Fitting a minibinder to an actinomycete Nudix hydrolase domain

An isoleucine sits just after a pair of glycines in one loop of our target, a Nudix hydrolase domain-containing protein from Actinomycetes. It offers a greasy side chain beside a stretch of nearly bare backbone, and a neighbouring loop adds prolines, a leucine and an arginine. All the structures and binding outcomes here are computed, and none comes from an experiment.

The target sequence: MAVPEFVRNMRAQLEPGHLLWLPGVNAVVGDRRGRVLLQQRHAGGIWSVPAGIIEPGEEPRETVRRELWEEAAIEVDIERLTSITVSPVHCYENGDSAQYLELTFRCHHRAGAAEVHDDESYAIDWFERDHLPPLRPAVRRRVGHAFDSFDGDVLFAGMPELP

The starting binder, a helical protein of 67 residues: SKVREINQALVQQMLDAGISDDAINAFMELFYKKDKGASDDELYSKLKKLMDPADAAAYLEKVKAAR

Structure prediction before any mutation:
């Protein structure tokens, strides 16, 4: 997985293991049949929604479009923001540490076959909402909220949902 | 198909137990990468570090039966 250059540059300037605070996006992409697009980064491993780090100078919706094209070769219409959450601290195998501000967007598939398009994914596929593979609980909540909430109903982790 | 269902159930069990994404993914790659050739003994050795040995053995028995 290619780490963004600005992240590599920060890591080169900081002590090993220094916690980076990074902005990221998640994309909950649905098709006309109500299926959700999921990505599996490792053979046989966990499925999740497409996600990526927001790069300097990039608007979050630009990140969503860029990541979906890079990873899955699709174009989408971005409907709305559905959650703003803080991730757990992630400690990577190489000793790197990061925590993310995660912005989640509800998206609608517009074009493209949704196929593995880069080296980051083992598989990309559409799943019926009533036959989802195992998902991390936070991912399951974000997917459910993105499909079922109303415009302006933004989910915040660890707090009661706002009306 | 049957092995896939067994492995999805294992992934769910690991998620419920709070096992990290990295550990889950690392284990499943040993099973699914064709060029690795991980043995049942190696799979058991790795899996029992993540869960109760009886559960690890039960999983491998299910996989053997489904192959």

That isoleucine is the target's Ile46. The binder's first helix rests on target Pro134 through Gln8, Val11 and Gln12, while its second runs along the target loop from His42 to Ile46. Each candidate is made from, and compared with, the best design so far, which we call the template. Edited residues always belong to the binder.

The first candidate, Leu15→Met, is predicted to bind more tightly. From the first helix, the leucine lies against the target's Ile46, Pro134, Leu135 and Arg136, and methionine keeps those same partners. Its flexible, unbranched chain may settle between the two loops more comfortably, though the contacts alone do not explain the gain. Met15 goes into the template.

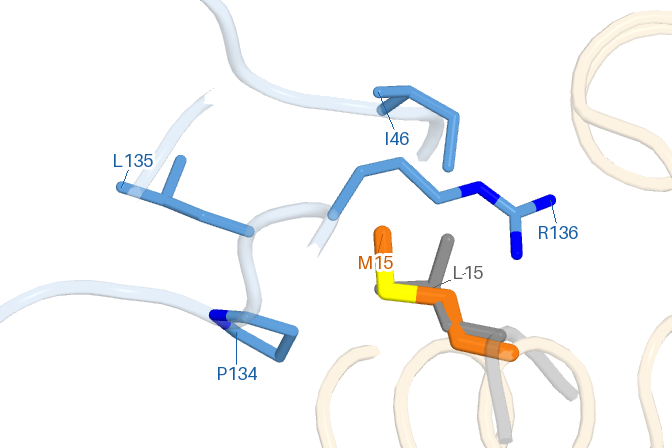
Leu15→Met beside target Ile46, Pro134, Leu135 and Arg136, with the old side chain gray, the new one orange and target residues blue. In every panel, a dashed line is a polar contact in that particular model; the description keeps to bonds found in a majority of the models.

Met15→Val with Ala26→Tyr gives a large predicted loss. No reliable binding arrangement emerges. Valine is shorter than methionine and branches close to the backbone, while tyrosine adds a big ring to the second helix where alanine only grazes target Glu93. Either could be responsible, and neither is kept.

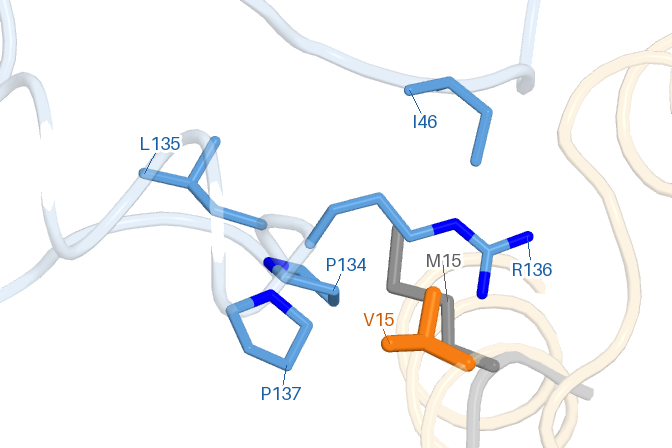
Met15→Val, laid onto the template's pose, with target Ile46 and Pro134 through Pro137.

With Asp21→Thr, predicted binding is far weaker. In the template, this second-helix aspartate touches target Ile46 and Arg136 and forms a salt bridge with the arginine. Threonine has no charge to offer, and the binder cannot be placed with confidence. The missing charge pair is a plausible cause in this template, as is threonine's awkward branching in a helix.

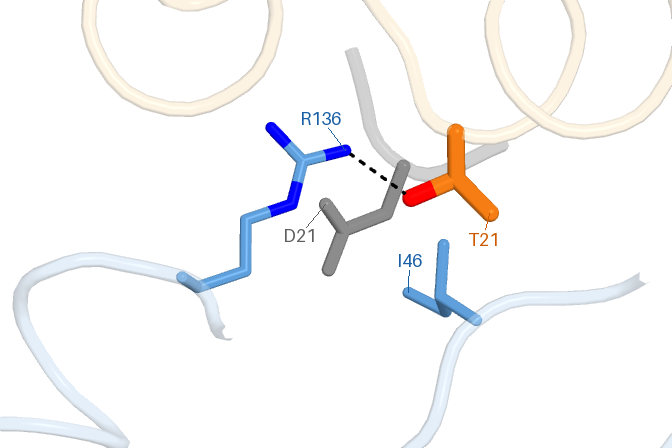
Asp21→Thr next to target Ile46 and Arg136.

Pairing Ser20→Asn with Tyr32→Trp is expected to make a weaker binder. Ser20, in the loop between the first two helices, brushes target Arg136, whereas asparagine makes no lasting contact. Tyr32 lies on target Ala43 and Gly44, but tryptophan lies on Gly44, Gly45 and Ile46, with the binder in a different pose. The larger ring may favor another seat, although the two edits cannot be separated. The template stands.

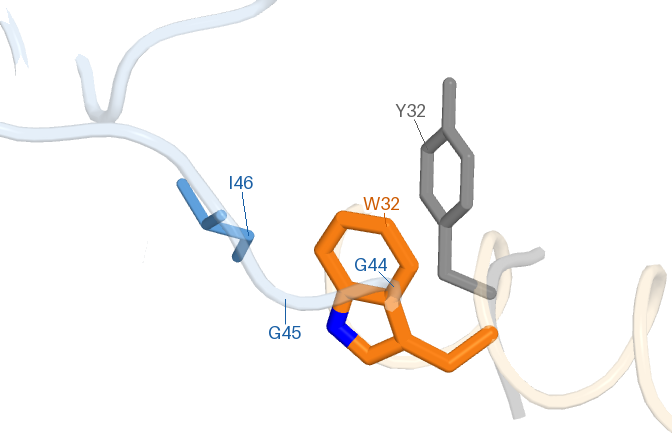
Tyr32→Trp with target Gly44, Gly45 and Ile46, the old binder laid onto the new pose.

Asp22→Ser together with Ile24→Tyr is predicted to bind much more weakly. Both are in the second helix, where Asp22 just reaches target His90 and Cys91, and Ile24 makes a hydrophobic contact with target Ile46. The candidate finds no dependable pose. Tyrosine may be too bulky for the isoleucine's place, but the serine could contribute too.

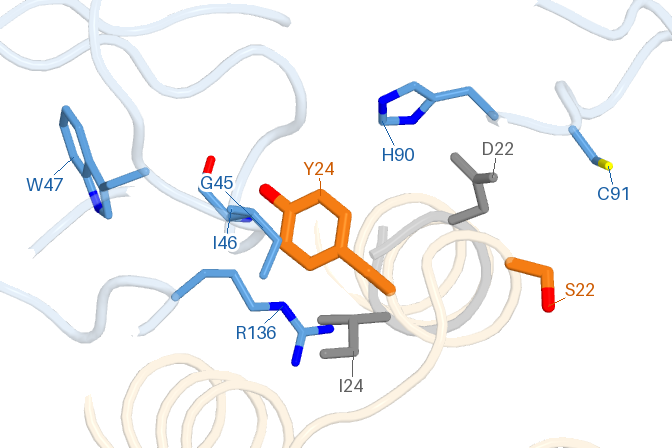
Ile24→Tyr and Asp22→Ser, laid onto the template's pose, with target Gly45, Ile46, Trp47, His90, Cys91 and Arg136.

Asn25→Arg brings a predicted loss. The asparagine touches target His42 and Ile46 and hydrogen-bonds to the Ile46 backbone, while arginine keeps only the His42 contact. Binder Gln12 gains a hydrogen bond to the target's Leu135 backbone, but Met28 leaves the glycine pair and Tyr32 leaves Ala43. A short amide seems to hold the second helix close to this loop in a way that the long arginine does not.

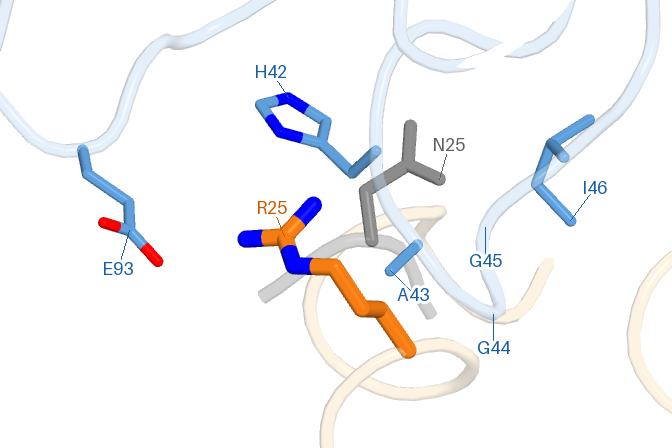
Asn25→Arg with target His42 through Ile46, and Glu93.

The candidate carrying Asp21→Gly is expected to be a far weaker binder. Glycine removes the side chain that meets target Ile46 and Arg136, and it also tends to loosen a helix. As with threonine, no trustworthy complex results, which suggests that this template benefits from a side chain well placed to engage the arginine.

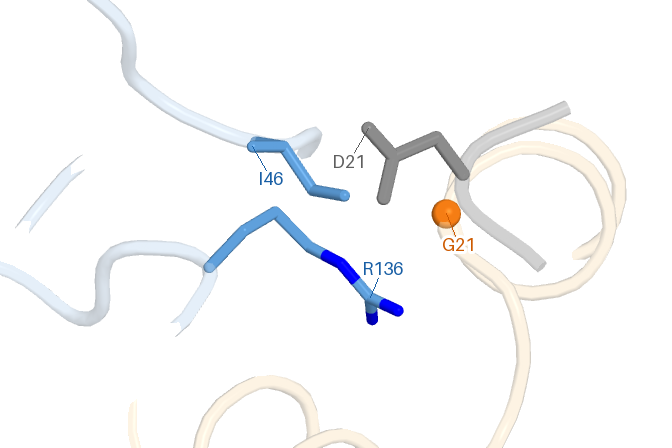
Asp21→Gly near target Ile46 and Arg136.

Met15→Ala with Asp21→Ser yields a predicted gain. Alanine only skims target Ile46, Leu135, Arg136 and Pro137, and serine replaces the salt bridge to Arg136 with a hydrogen bond. Meanwhile, binder Val11 reaches Ile46, and Gln12 hydrogen-bonds to target Arg140 and the Leu135 backbone. The smaller side chains may let the first helix settle differently, and the salt bridge appears dispensable in this combination. Both edits enter the template.

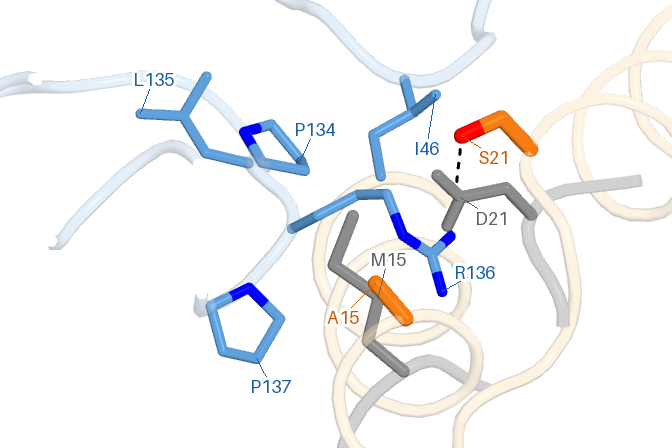
Met15→Ala and Asp21→Ser with target Ile46 and Pro134 through Pro137.

For Ala15→Met on its own, predicted binding is much weaker. Methionine regains its old contacts, and binder Asn25 and Met28 pick up target Ile46. However, Val11 loses Ile46, Asn25 loses His42 and Tyr32 loses Ala43. Filling this space seems to disturb both helices, so the best size at position 15 probably depends on the rest of the binder. Alanine stays.

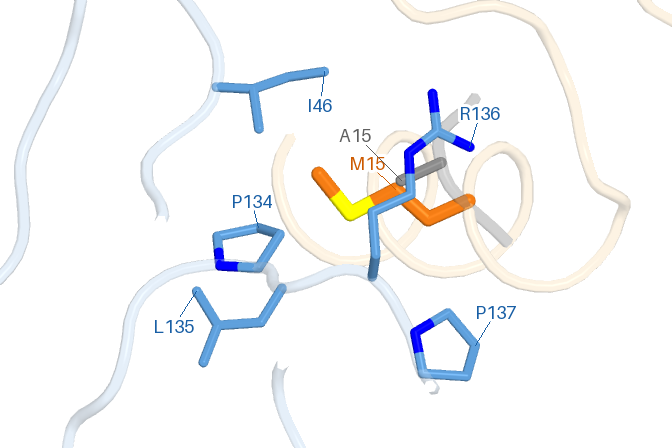
Ala15→Met with target Ile46 and Pro134 through Pro137.

Combining Asp16→Val, Ser20→Asp, Asn25→Thr and Glu29→Leu produces a large predicted loss. In the template, Asp16, Ser20 and Glu29 lightly touch target Pro137, Arg136 and His42, respectively, while Asn25 bonds to the Ile46 backbone. The candidate has no convincing pose. Losing the asparagine's amide is a reasonable suspect, but no single edit can be blamed.

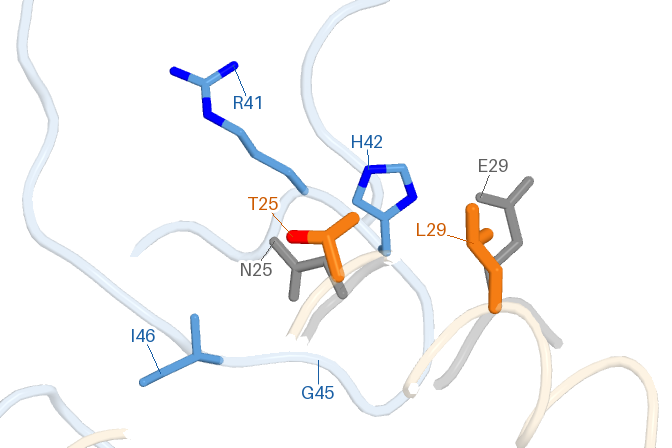
Asn25→Thr and Glu29→Leu, laid onto the template's pose, with target Arg41, His42, Gly45 and Ile46.

Ile19→Arg is predicted to bind far more weakly. This loop residue hydrogen-bonds to target Arg136 through its backbone, which arginine could also do in principle, yet the pose becomes uncertain. The isoleucine side chain may help shape the binder's own loop, or a positive charge may be unwelcome near Arg136.

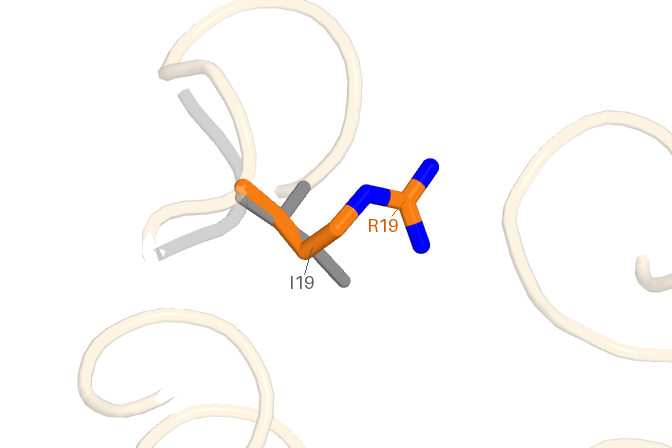
Ile19→Arg, with no target residue close enough to draw.

Ser45→Ala leaves predicted binding about the same. The position is in the binder's third helix, and neither side chain makes a steady contact with the target. The template keeps serine.

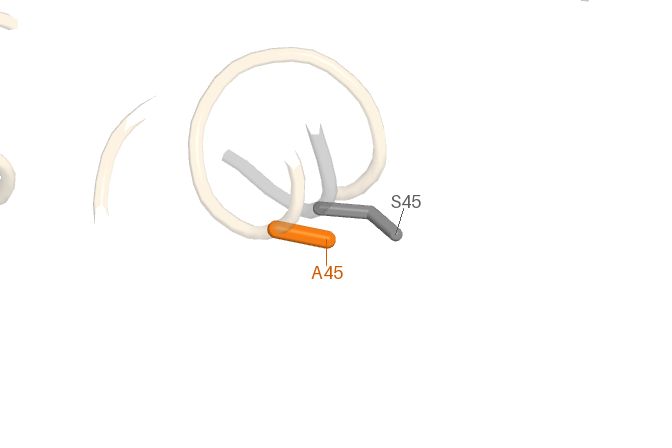
Ser45→Ala, with no target residue within drawing range.

With Glu61→Ala, the prediction is essentially unchanged. This fourth-helix position has no persistent target partner before or after, which probably explains why its charge matters so little. The edit is not adopted here.

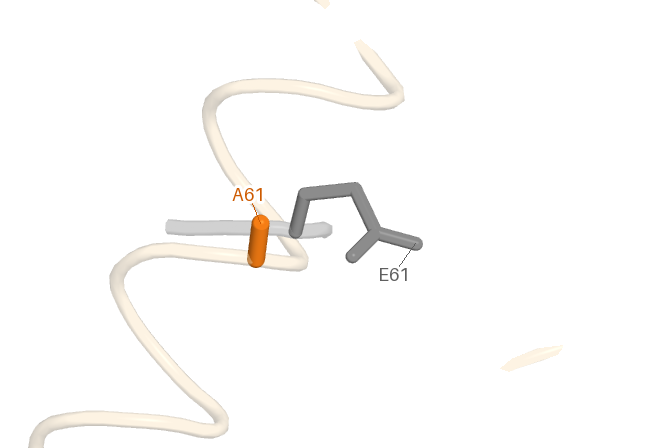
Glu61→Ala, with no target residue near enough to show.

Met28→Val is expected to make a much weaker binder. Both side chains rest on target Gly44 and Gly45 from the second helix, so the contacts do not account for the drop. Glycines leave the backbone exposed, and a long, pliable methionine may cover it better than a stubby valine, which is also less suited to a helix.

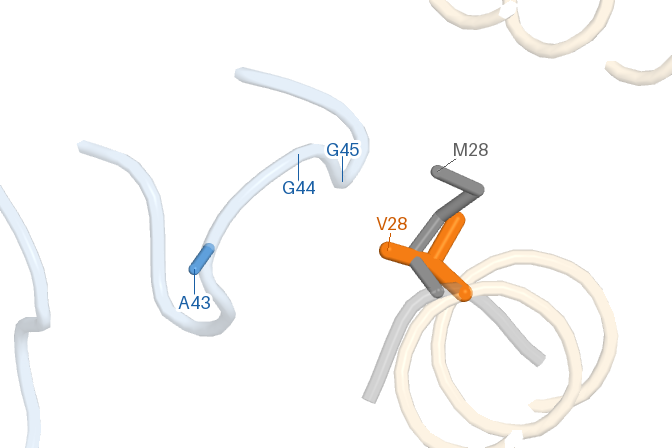
Met28→Val against target Ala43, Gly44 and Gly45.

A candidate with Gln8→Phe, Ala15→Met, Asp35→Asn and Glu61→Ala is predicted to bind more tightly. Where glutamine meets only target Pro134, phenylalanine lies against Phe127, Pro133 and Pro134, the kind of ring-rich surface that suits an aromatic side chain. Met15 again spans Ile46, Pro134, Leu135 and Arg136, while positions 35 and 61 remain off the interface.

The pose shifts as well. Binder Arg4 gains a salt bridge with target Asp125 and a contact with Phe127, and Asn7 hydrogen-bonds to the Gly44 backbone. In exchange, Val11 leaves Ile46, and Gln12 gives up its bonds to Leu135 and Arg140. Since Met15 alone was a large predicted loss and Ala61 alone was neutral, Phe8 is an appealing explanation, but it is never tested by itself. All four edits pass into the template.

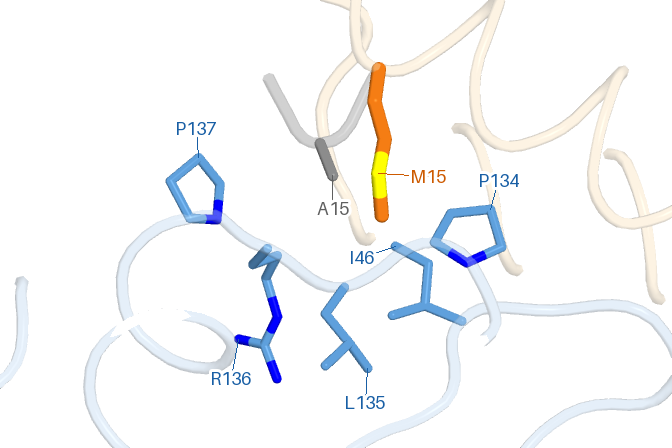
Ala15→Met in this combination, with target Ile46 and Pro134 through Pro137.

Glu29→Leu causes a large predicted loss. In the current template, the glutamate hydrogen-bonds to target His42, and its backbone bonds to that of Ala43. Leucine merely brushes Ala43. Binder Ile19 gains a backbone bond to Arg136 and Asn25 gains contact with Ile46, but Arg4 loses Asp125 and Phe127, and Asn7 loses its bond to Gly44. The polar link to His42 may therefore help position both helices, and Glu29 is retained.

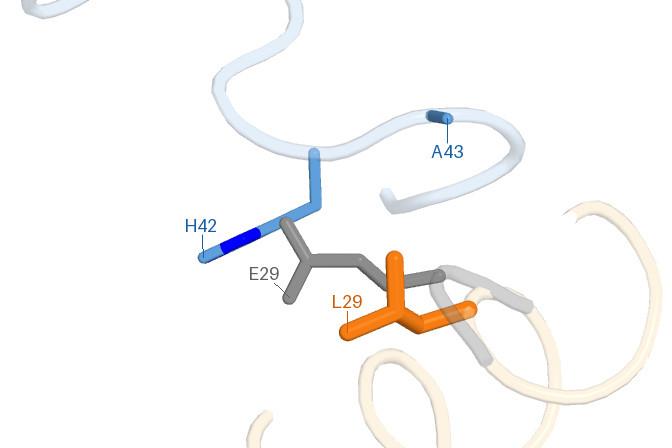
Glu29→Leu beside target His42 and Ala43.

With Glu5→Met, Ser21→Gln, Ile24→Ala and Met28→Gln together, predicted binding is far weaker. The edits remove the side chain that hydrogen-bonds to target His131, enlarge a serine that now only grazes Ile46 and Arg136, trim the hydrophobic contact with Ile46, and put a polar group over the glycine pair. No credible pose remains, and the individual contributions are unknown.

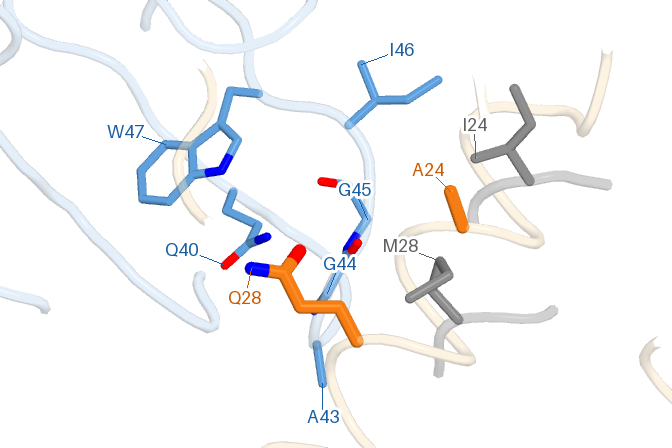
Met28→Gln and Ile24→Ala, laid onto the template's pose, with target Gln40 and Ala43 through Trp47.

Val11→Leu, Asn25→Ser, Glu29→Thr and Tyr32→Thr add up to a large predicted loss. Val11 normally sits on target Pro134, while the other residues line the loop from His42 to Ile46. Shortening them may put their hydrogen-bond partners out of reach and uncover Ala43 and Gly44. With no secure pose to inspect, that remains an inference, and the template is unchanged.

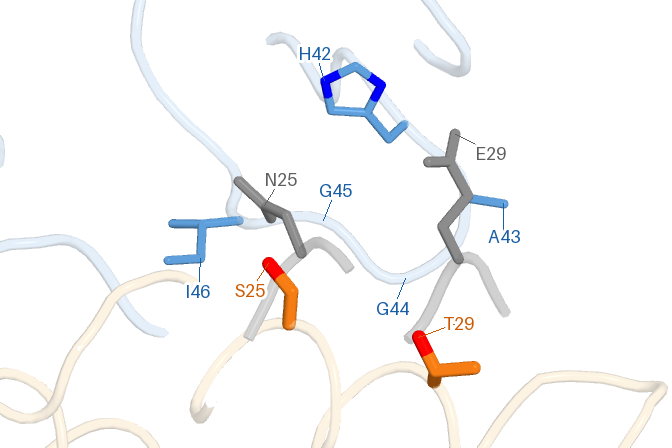
Asn25→Ser and Glu29→Thr with target His42 through Ile46.

The best design overall is thus the candidate that introduces Phe8. It differs from the start by Gln8→Phe, Leu15→Met, Asp21→Ser, Asp35→Asn and Glu61→Ala. It is expected to be a much stronger binder than the starting design, and its interface is modelled with confidence.

Its sequence: SKVREINFALVQQMMDAGISSDAINAFMELFYKKNKGASDDELYSKLKKLMDPADAAAYLAKVKAAR

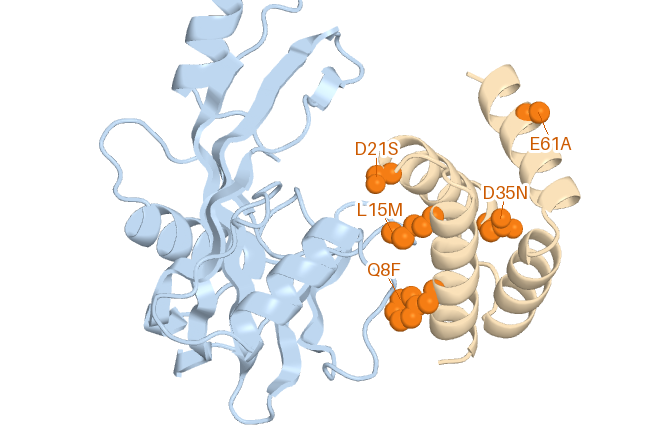
The final complex, with the target pale blue, the binder pale orange and the side chains that differ from the start as orange spheres.

On the binder's first helix, the predictions favor a hydrophobic face over the target's proline loop, with an aromatic Phe8 against Phe127, Pro133 and Pro134, and Val11 and Gln12 resting on Pro134. Polar partners flank it: Arg4 for Asp125, Glu5 for His131 and Asn7 for the Gly44 backbone. Position 15 lies between the target loops and takes methionine in this design, although alanine is preferred before Phe8 and its companion edits arrive. Position 21 takes aspartate or serine depending on its surroundings, while threonine and glycine fare badly where tried.

On the second helix, the predictions favor close coverage of the His42 to Ile46 loop. That means a hydrophobic Ile24 against Ile46, the short amide of Asn25 for the Ile46 backbone, a long Met28 over the glycines, a hydrogen-bonding Glu29 for His42 and the ring of Tyr32 on Ala43 and Gly44. The clearest things to avoid are arginine at 19 or 25, valine at 28 and leucine at 29, each a predicted loss on its own. Alanine swaps away from the interface, at 45 and 61, make little predicted difference.